# A minibinder for an archaeal dinitrogenase iron-molybdenum cofactor protein

A phenylalanine set in a loop, between a histidine and a proline, is the landmark of this site. The target is a dinitrogenase iron-molybdenum cofactor protein from a Thermoprotei archaeon, possibly a single domain of it. All structures and binding outcomes here come from computational prediction, not from measurement.

Target sequence: MPRVAVPSKDSSGLESTIEEHFGRAKYFTLIEIEDNRISSVEVVENPLKEHFPGELPRFLKKLGVEVVVVERIGPRAKSFFESLNIKVLEGHRGRVKEIIEKLLESGILI

Starting binder, 71 residues: NIIRYLLSLNAKGSISFYIFALRVIRYYAERYGVLEELYKMFNDDDEEGEAEFERKVRRALRILYRLEQQQ

Predicted structure:
């Protein structure tokens, strides 16, 4: 049952909007999925004001993240996530809640 | 000397090399007070090619190596 991270523009959790620039996210909305349902939501602040490549993926790995949902991601950052066994789902825009609900309906988070 | 060792490696874009090298770069950039300068080298580029990224990593290592020699 995956822990999903969504880079977020503010701390409002499911009501937030995805941050288009993964590396500039001020917050991550962390969503626990159980039985194809949202079981919990936590928001964490990005502790890194500035960071080198790989530092944010490593931070998320330490938080137990297994899936990250992004709008756009560069091949370098994607490689760092993949090296940590974190699945990257690209091409998502809009509100966190709507994005997660769409993914649940598709079955990709099972 | 870990910096010199990393500069001597021909990693050919190995992700393992980059992971380790960037951690070393972070540690010494902080220690020598050049963290912000080196961040600017890496800040922003979704379209950067493999060779360009490798050159940045090696340039950062060379900067840190020179600073270490001034200790």

The landmark is the target's Phe52, and the site extends to a target helix carrying Arg76 and Phe80. Changes are always made in the binder. Each mutant is built on and compared with the baseline, the best design up to that point.

## Around the target's Phe52 and Pro53

Proline in place of Phe42, with alanine in place of Glu48, is predicted to be strongly deleterious. In the baseline, Phe42 reaches from a binder loop to the target's Phe52 and Pro53, while Glu48 only grazes target Arg76. The mutant cannot be placed reliably on the target. Losing an aromatic ring and constraining the loop is a plausible cause, but the two changes are not separated.

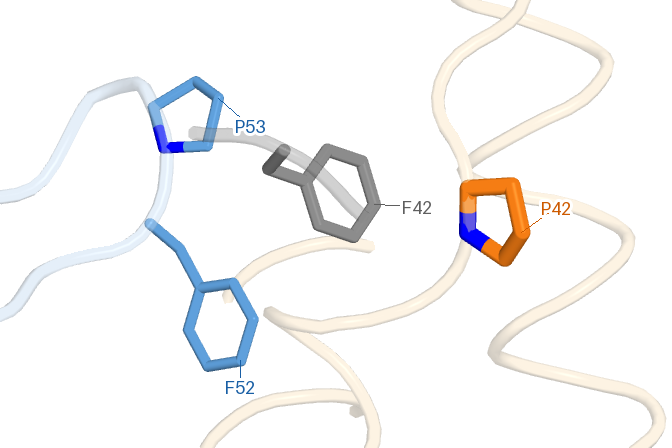
Proline in place of Phe42, overlaid on the baseline pose near target Phe52 and Pro53, with the old side chain gray, the new one orange and target residues blue. Here and below, any dashes link polar atoms that lie close in one sampled model; the text counts only contacts that most of the models share.

With tyrosine in place of Phe53, the binder comes out behind in the prediction. Phe53, on helix 4, rests against the target's Pro53 and Arg76, whereas the tyrosine version has no dependable binding mode. The only addition is a hydroxyl, so this spot may lack room or a partner for a polar tip.

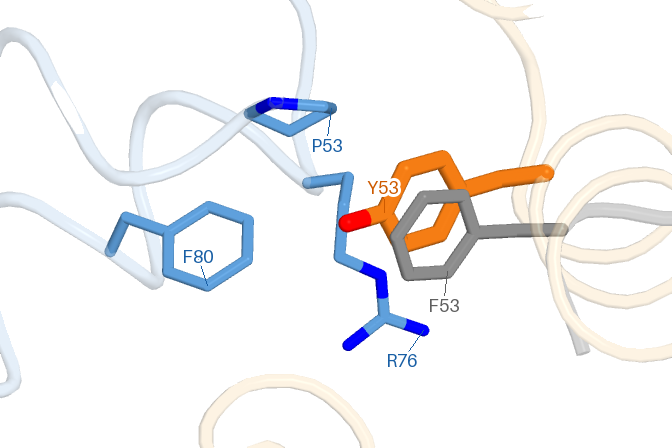
Tyrosine in place of Phe53, with target Pro53, Arg76 and Phe80.

Isoleucine in place of Arg23 and methionine in place of Phe42 together have a large negative predicted effect. Arg23 lies against target Arg58, so replacing it removes a close pair of like charges, but also a packing partner. Methionine keeps position 42 hydrophobic without the flat ring that meets target Phe52 and Pro53. The model finds no convincing complex, and either change could be responsible.

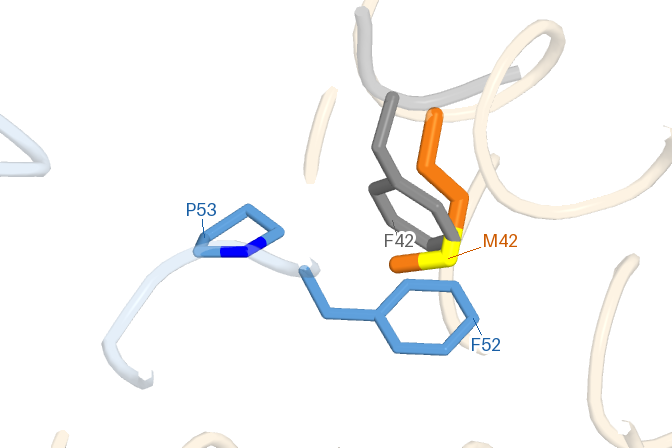
Methionine in place of Phe42, superimposed on the baseline pose, with target Phe52 and Pro53.

Phenylalanine in place of Tyr39 is expected to give a stronger binder. Tyr39, on helix 3, lies along the target's Glu50, His51 and Phe52 and hydrogen-bonds to the backbone of that glutamate. Phenylalanine gives up the bond and keeps the packing. The hydrogen bond perhaps does not repay the cost of taking the hydroxyl out of water. Phe39 joins the baseline.

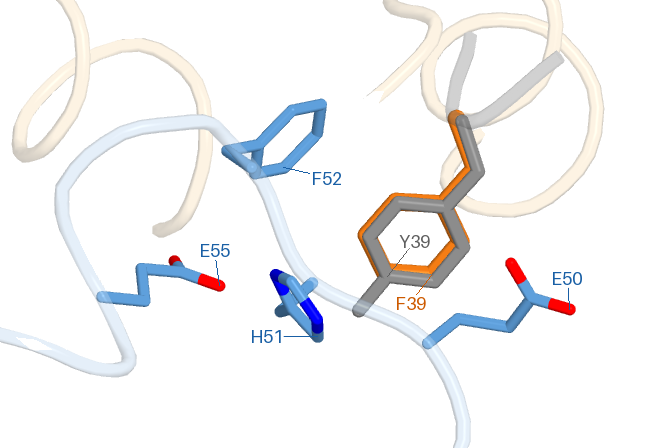
Phenylalanine in place of Tyr39, beside target Glu50, His51, Phe52 and Energy-neutral Glu55.

When tryptophan stands in place of Phe39, the modelled interface deteriorates. The larger ring still reaches target Glu50 and Phe52 but loses His51, and elsewhere binder Tyr18 comes off target Phe80. The extra bulk may shift the way the binder sits.

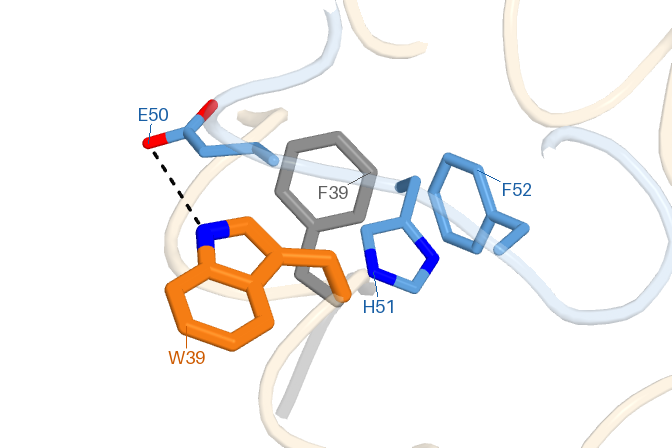
Tryptophan in place of Phe39, with target Glu50, His51 and Phe52.

## The binder's loop and neighboring helices

Arginine in place of Glu47 is predicted to be neutral. Neither side chain holds a lasting contact with the target from this loop position, which probably explains why even a charge reversal goes unnoticed. The baseline keeps glutamate.

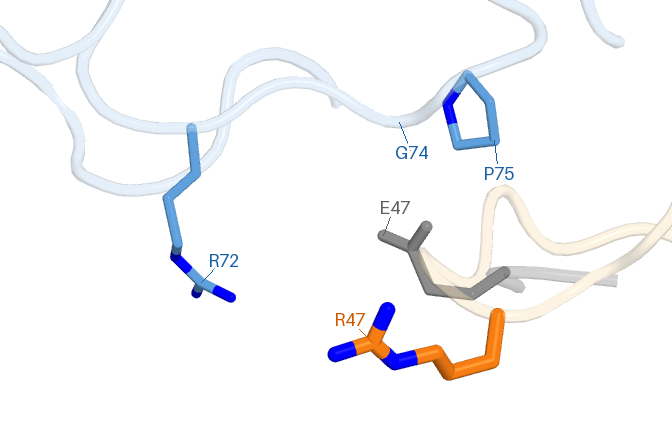
Arginine in place of Glu47, near target Arg72, Gly74 and Pro75.

A mutant with tyrosine in place of Phe39 and aspartate in place of Phe53 comes out far behind in the prediction. The baseline rings cover the target's Glu50 to Pro53 and its Arg76, and without them as phenylalanines no reliable pose emerges. Since the starting binder docks with Tyr39, aspartate is the likelier main cause. A nearby arginine may be poor compensation for setting a charge against the target's proline.

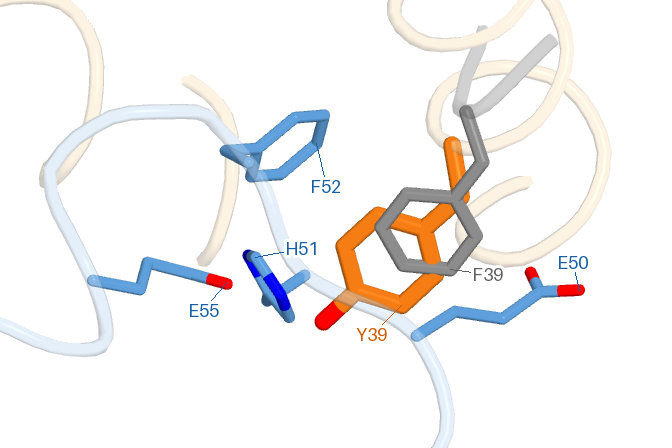
Tyrosine in place of Phe39, with target Glu50, His51, Phe52 and Glu55.

Threonine in place of Ile15, combined with methionine in place of Phe42, is expected to make a much weaker binder. Ile15, on helix 2, touches target Phe80 and Ser83, while Phe42 covers target Phe52 and Pro53. Both sides of the site are altered at once, and the docking becomes uncertain. Methionine at 42 has now appeared in two poor mutants, which is suggestive, although it is never tested alone.

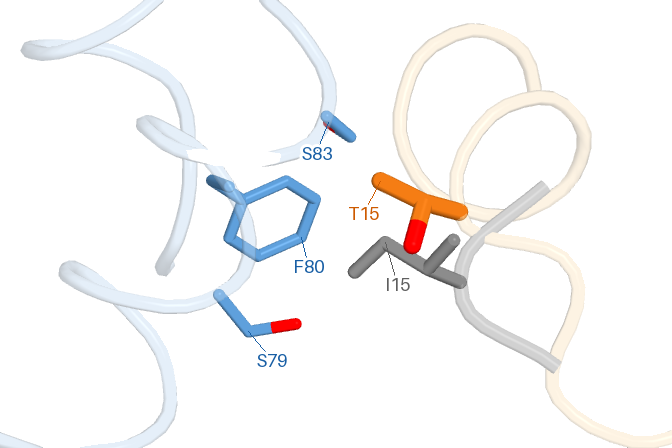
Threonine in place of Ile15, with target Ser79, Phe80 and Ser83.

For phenylalanine in place of Leu35, the predicted effect is negative. Leucine, on helix 3, sits against target Phe52. The new ring keeps that contact and adds target Glu50, but binder Phe39 loses its own contact with target Phe52. A larger residue here seems to crowd out a useful neighbor.

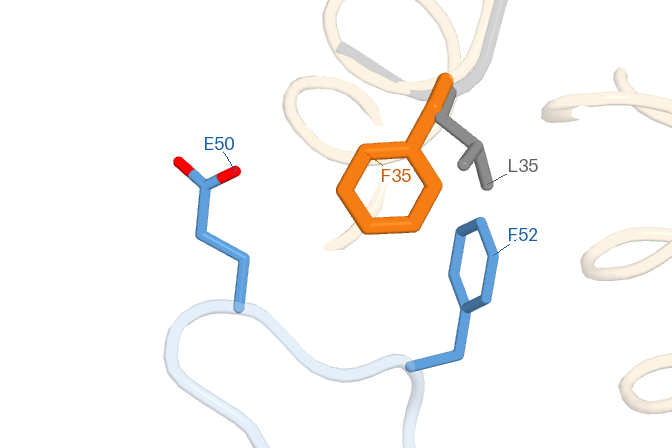
Phenylalanine in place of Leu35, with target Glu50 and Phe52.

The modelled interface also deteriorates with leucine in place of Glu48 and glutamine in place of Gly49. Both original loop residues brush target Arg76. Leucine lightly touches target Pro75 and Arg76, glutamine makes no consistent contact, and binder Arg26 gains packing against target Glu55. These small shifts do not explain the result, though the loop may depend on glycine's backbone freedom.

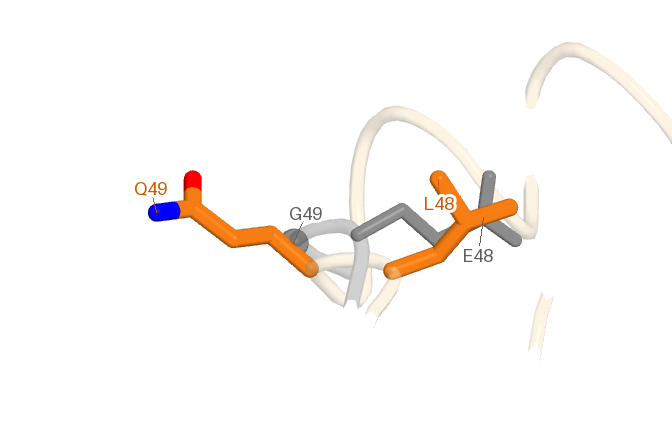
Leucine in place of Glu48 and glutamine in place of Gly49, with no target residue near enough to be drawn.

Aspartate in place of Leu22, along with isoleucine in place of Arg26, is predicted to be highly deleterious. On helix 2, Leu22 contacts target Pro53 and Phe80, and Arg26 lies against target Phe52 while forming a salt bridge with target Glu55. The mutant has no trustworthy pose. It puts a charge on a hydrophobic surface and removes an ion pair, and the share of each is unknown.

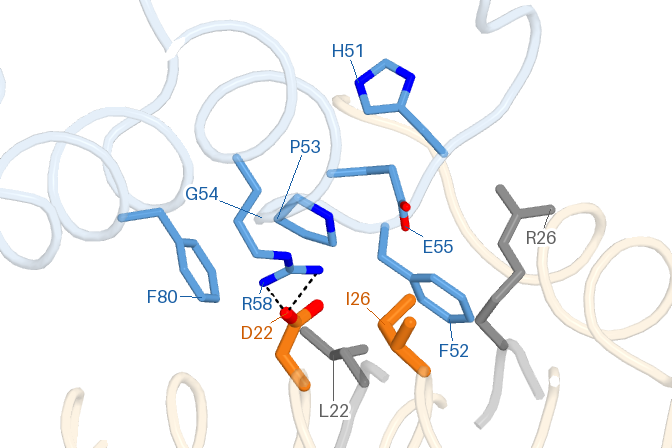
Aspartate in place of Leu22 and isoleucine in place of Arg26, with target residues including Phe52, Pro53, Glu55 and Phe80.

## From the target's Pro53 to Arg76

With threonine in place of Phe42 as its only change, the binder is expected to be much weaker. The short side chain still touches target Phe52 but no longer reaches Pro53. Binder Asp44 picks up contacts with target Pro53 and Arg76, including a salt bridge to the arginine, yet these do not make up the loss. This mutant isolates position 42 and suggests that a broad ring spanning both target residues is what matters.

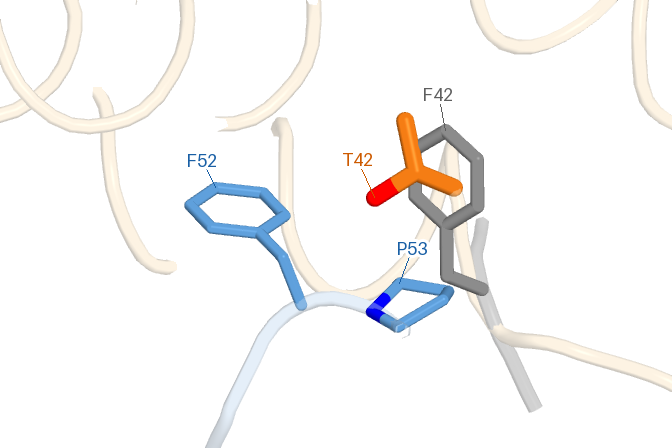
Threonine in place of Phe42, with target Phe52 and Pro53.

Glutamine in place of Phe53 falls far behind in the prediction. It keeps the contact with target Arg76 and loses target Pro53. Binder Tyr18 and binder Glu50 now also meet that arginine, while binder Ile15 leaves target Ser83. Together with the tyrosine and aspartate mutants, this points to a need for a wholly nonpolar ring against the proline.

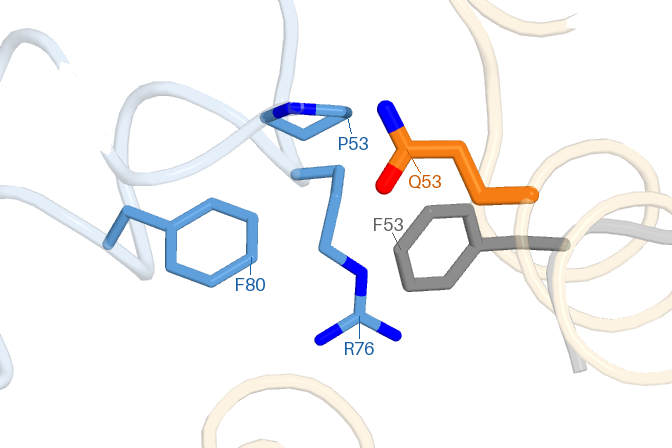
Glutamine in place of Phe53, with target Pro53, Arg76 and Phe80.

Histidine in place of Glu47 leaves the prediction essentially unchanged and is not kept. Like glutamate and arginine, it forms no persistent contact with the target.

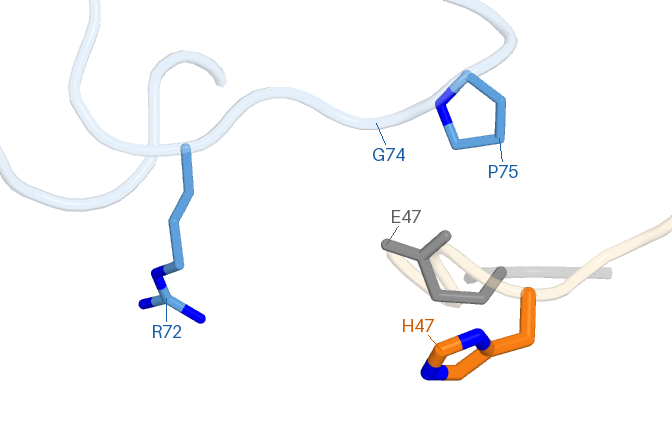
Histidine in place of Glu47, near target Arg72, Gly74 and Pro75.

Glutamine in place of the binder's Glu50 has a negative predicted effect. Both residues only skim target Arg76 from helix 4. Binder Arg26 gains packing on target Glu55 and binder Glu48 on target Arg76, while binder Tyr18 loses target Phe80. The contacts give no clear explanation, but the negative charge may help near the arginine even without a salt bridge.

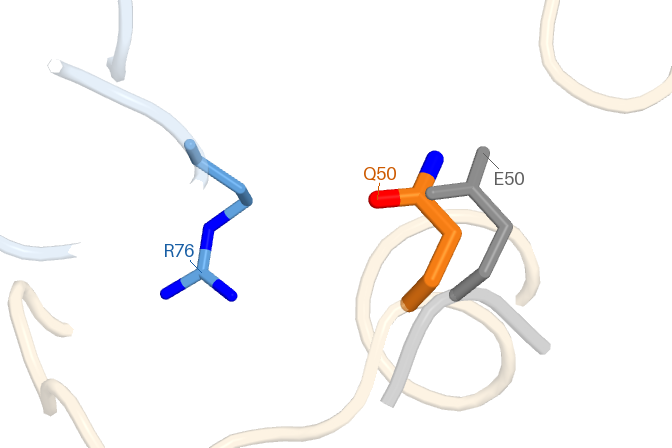
Glutamine in place of binder Glu50, with target Arg76.

## Along the target's Gly74 to Phe80

Glutamate in place of Asp44 is predicted to be neutral. Aspartate has no stable target contact in this baseline, and the longer side chain only just reaches target His21, Gly74 and Ala77. Such glancing contacts apparently add little, and aspartate stays.

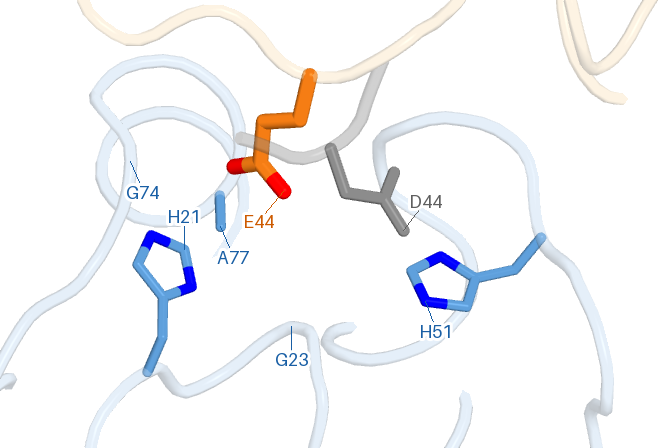
Glutamate in place of Asp44, with target residues including His21, Gly74 and Ala77.

With glutamate in place of Asp46 and valine in place of Glu48, the modelled interface improves. Position 46 goes from no regular contact to brushing target Gly74 and Pro75, and position 48 adds a light touch on target Pro75 to that on Arg76. The clearer gains are next door: binder Asp44 forms a backbone-to-backbone hydrogen bond with target Gly74 and packs against target Ala77, and binder Asp45 meets target His21. The pair appears to reseat the loop, though neither change can be credited alone. Both enter the baseline.

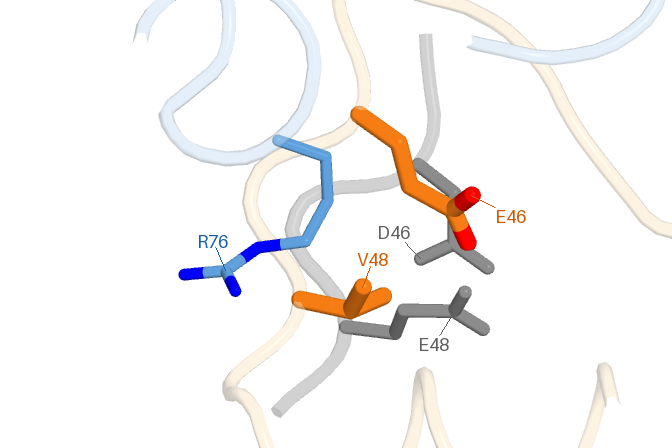
Glutamate in place of Asp46 and valine in place of Glu48, with target Arg76.

Threonine in place of Ile19 comes out ahead in the prediction. Isoleucine, on helix 2, presses against target Phe80, whereas threonine only grazes it and target Arg58. Meanwhile binder Arg26 packs against target Glu55, and the backbone of binder Val48 hydrogen-bonds to target Arg76. The smaller side chain may let the binder settle more closely elsewhere. Thr19 is kept.

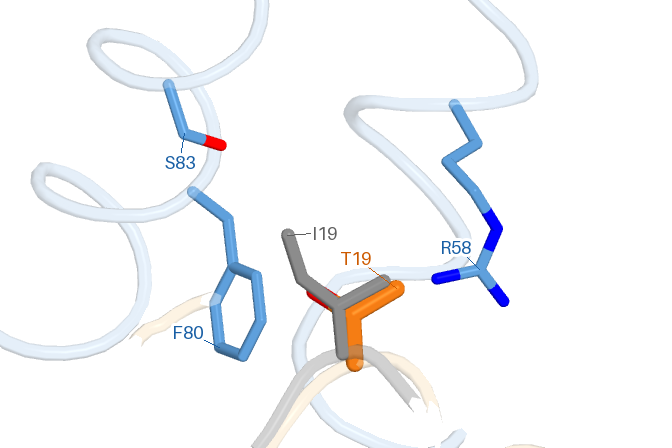
Threonine in place of Ile19, with target Arg58, Phe80 and Ser83.

## The interface as a whole

The best design carries Thr19, Phe39, Glu46 and Val48. Its interface is modelled with confidence, and it is expected to be a much stronger binder than the starting design.

Final binder: NIIRYLLSLNAKGSISFYTFALRVIRYYAERYGVLEELFKMFNDDEEVGEAEFERKVRRALRILYRLEQQQ

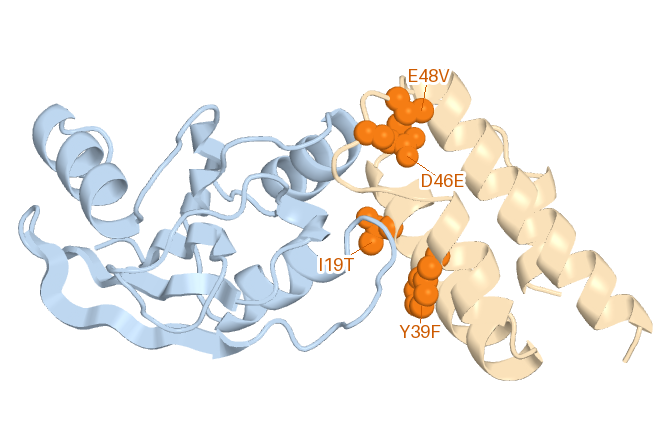
The final complex, with the target pale blue, the binder pale orange and the side chains that differ from the start as orange spheres.

The predictions favor a closely fitted hydrophobic cover for the target's Phe52 and Pro53. Binder positions 42 and 53 do best as phenylalanine, each in contact with the proline. Phenylalanine at 39 and leucine at 35 suit the target's Phe52, which binder Ile25 and Leu38 also surround. Binder Leu22 on target Pro53, Ile15 on target Phe80 and the salt bridge from Arg26 to target Glu55 are worth keeping, although the evidence comes only from paired changes.

Toward the edges, the predictions favor threonine over isoleucine at 19, glutamate over glutamine at 50, and a loop carrying Glu46 with Val48. In the final model, binder Asp44 hydrogen-bonds to target His51 and Gly74, binder Asp45 to the backbone of target Phe22 and Gly23, and the binder's Val48 backbone to target Arg76. Position 47 tolerates both substitutions tried. The changes to avoid are smaller or polar residues at 42 and 53, a ring hydroxyl at 39 or 53, and extra bulk at 35 or 39.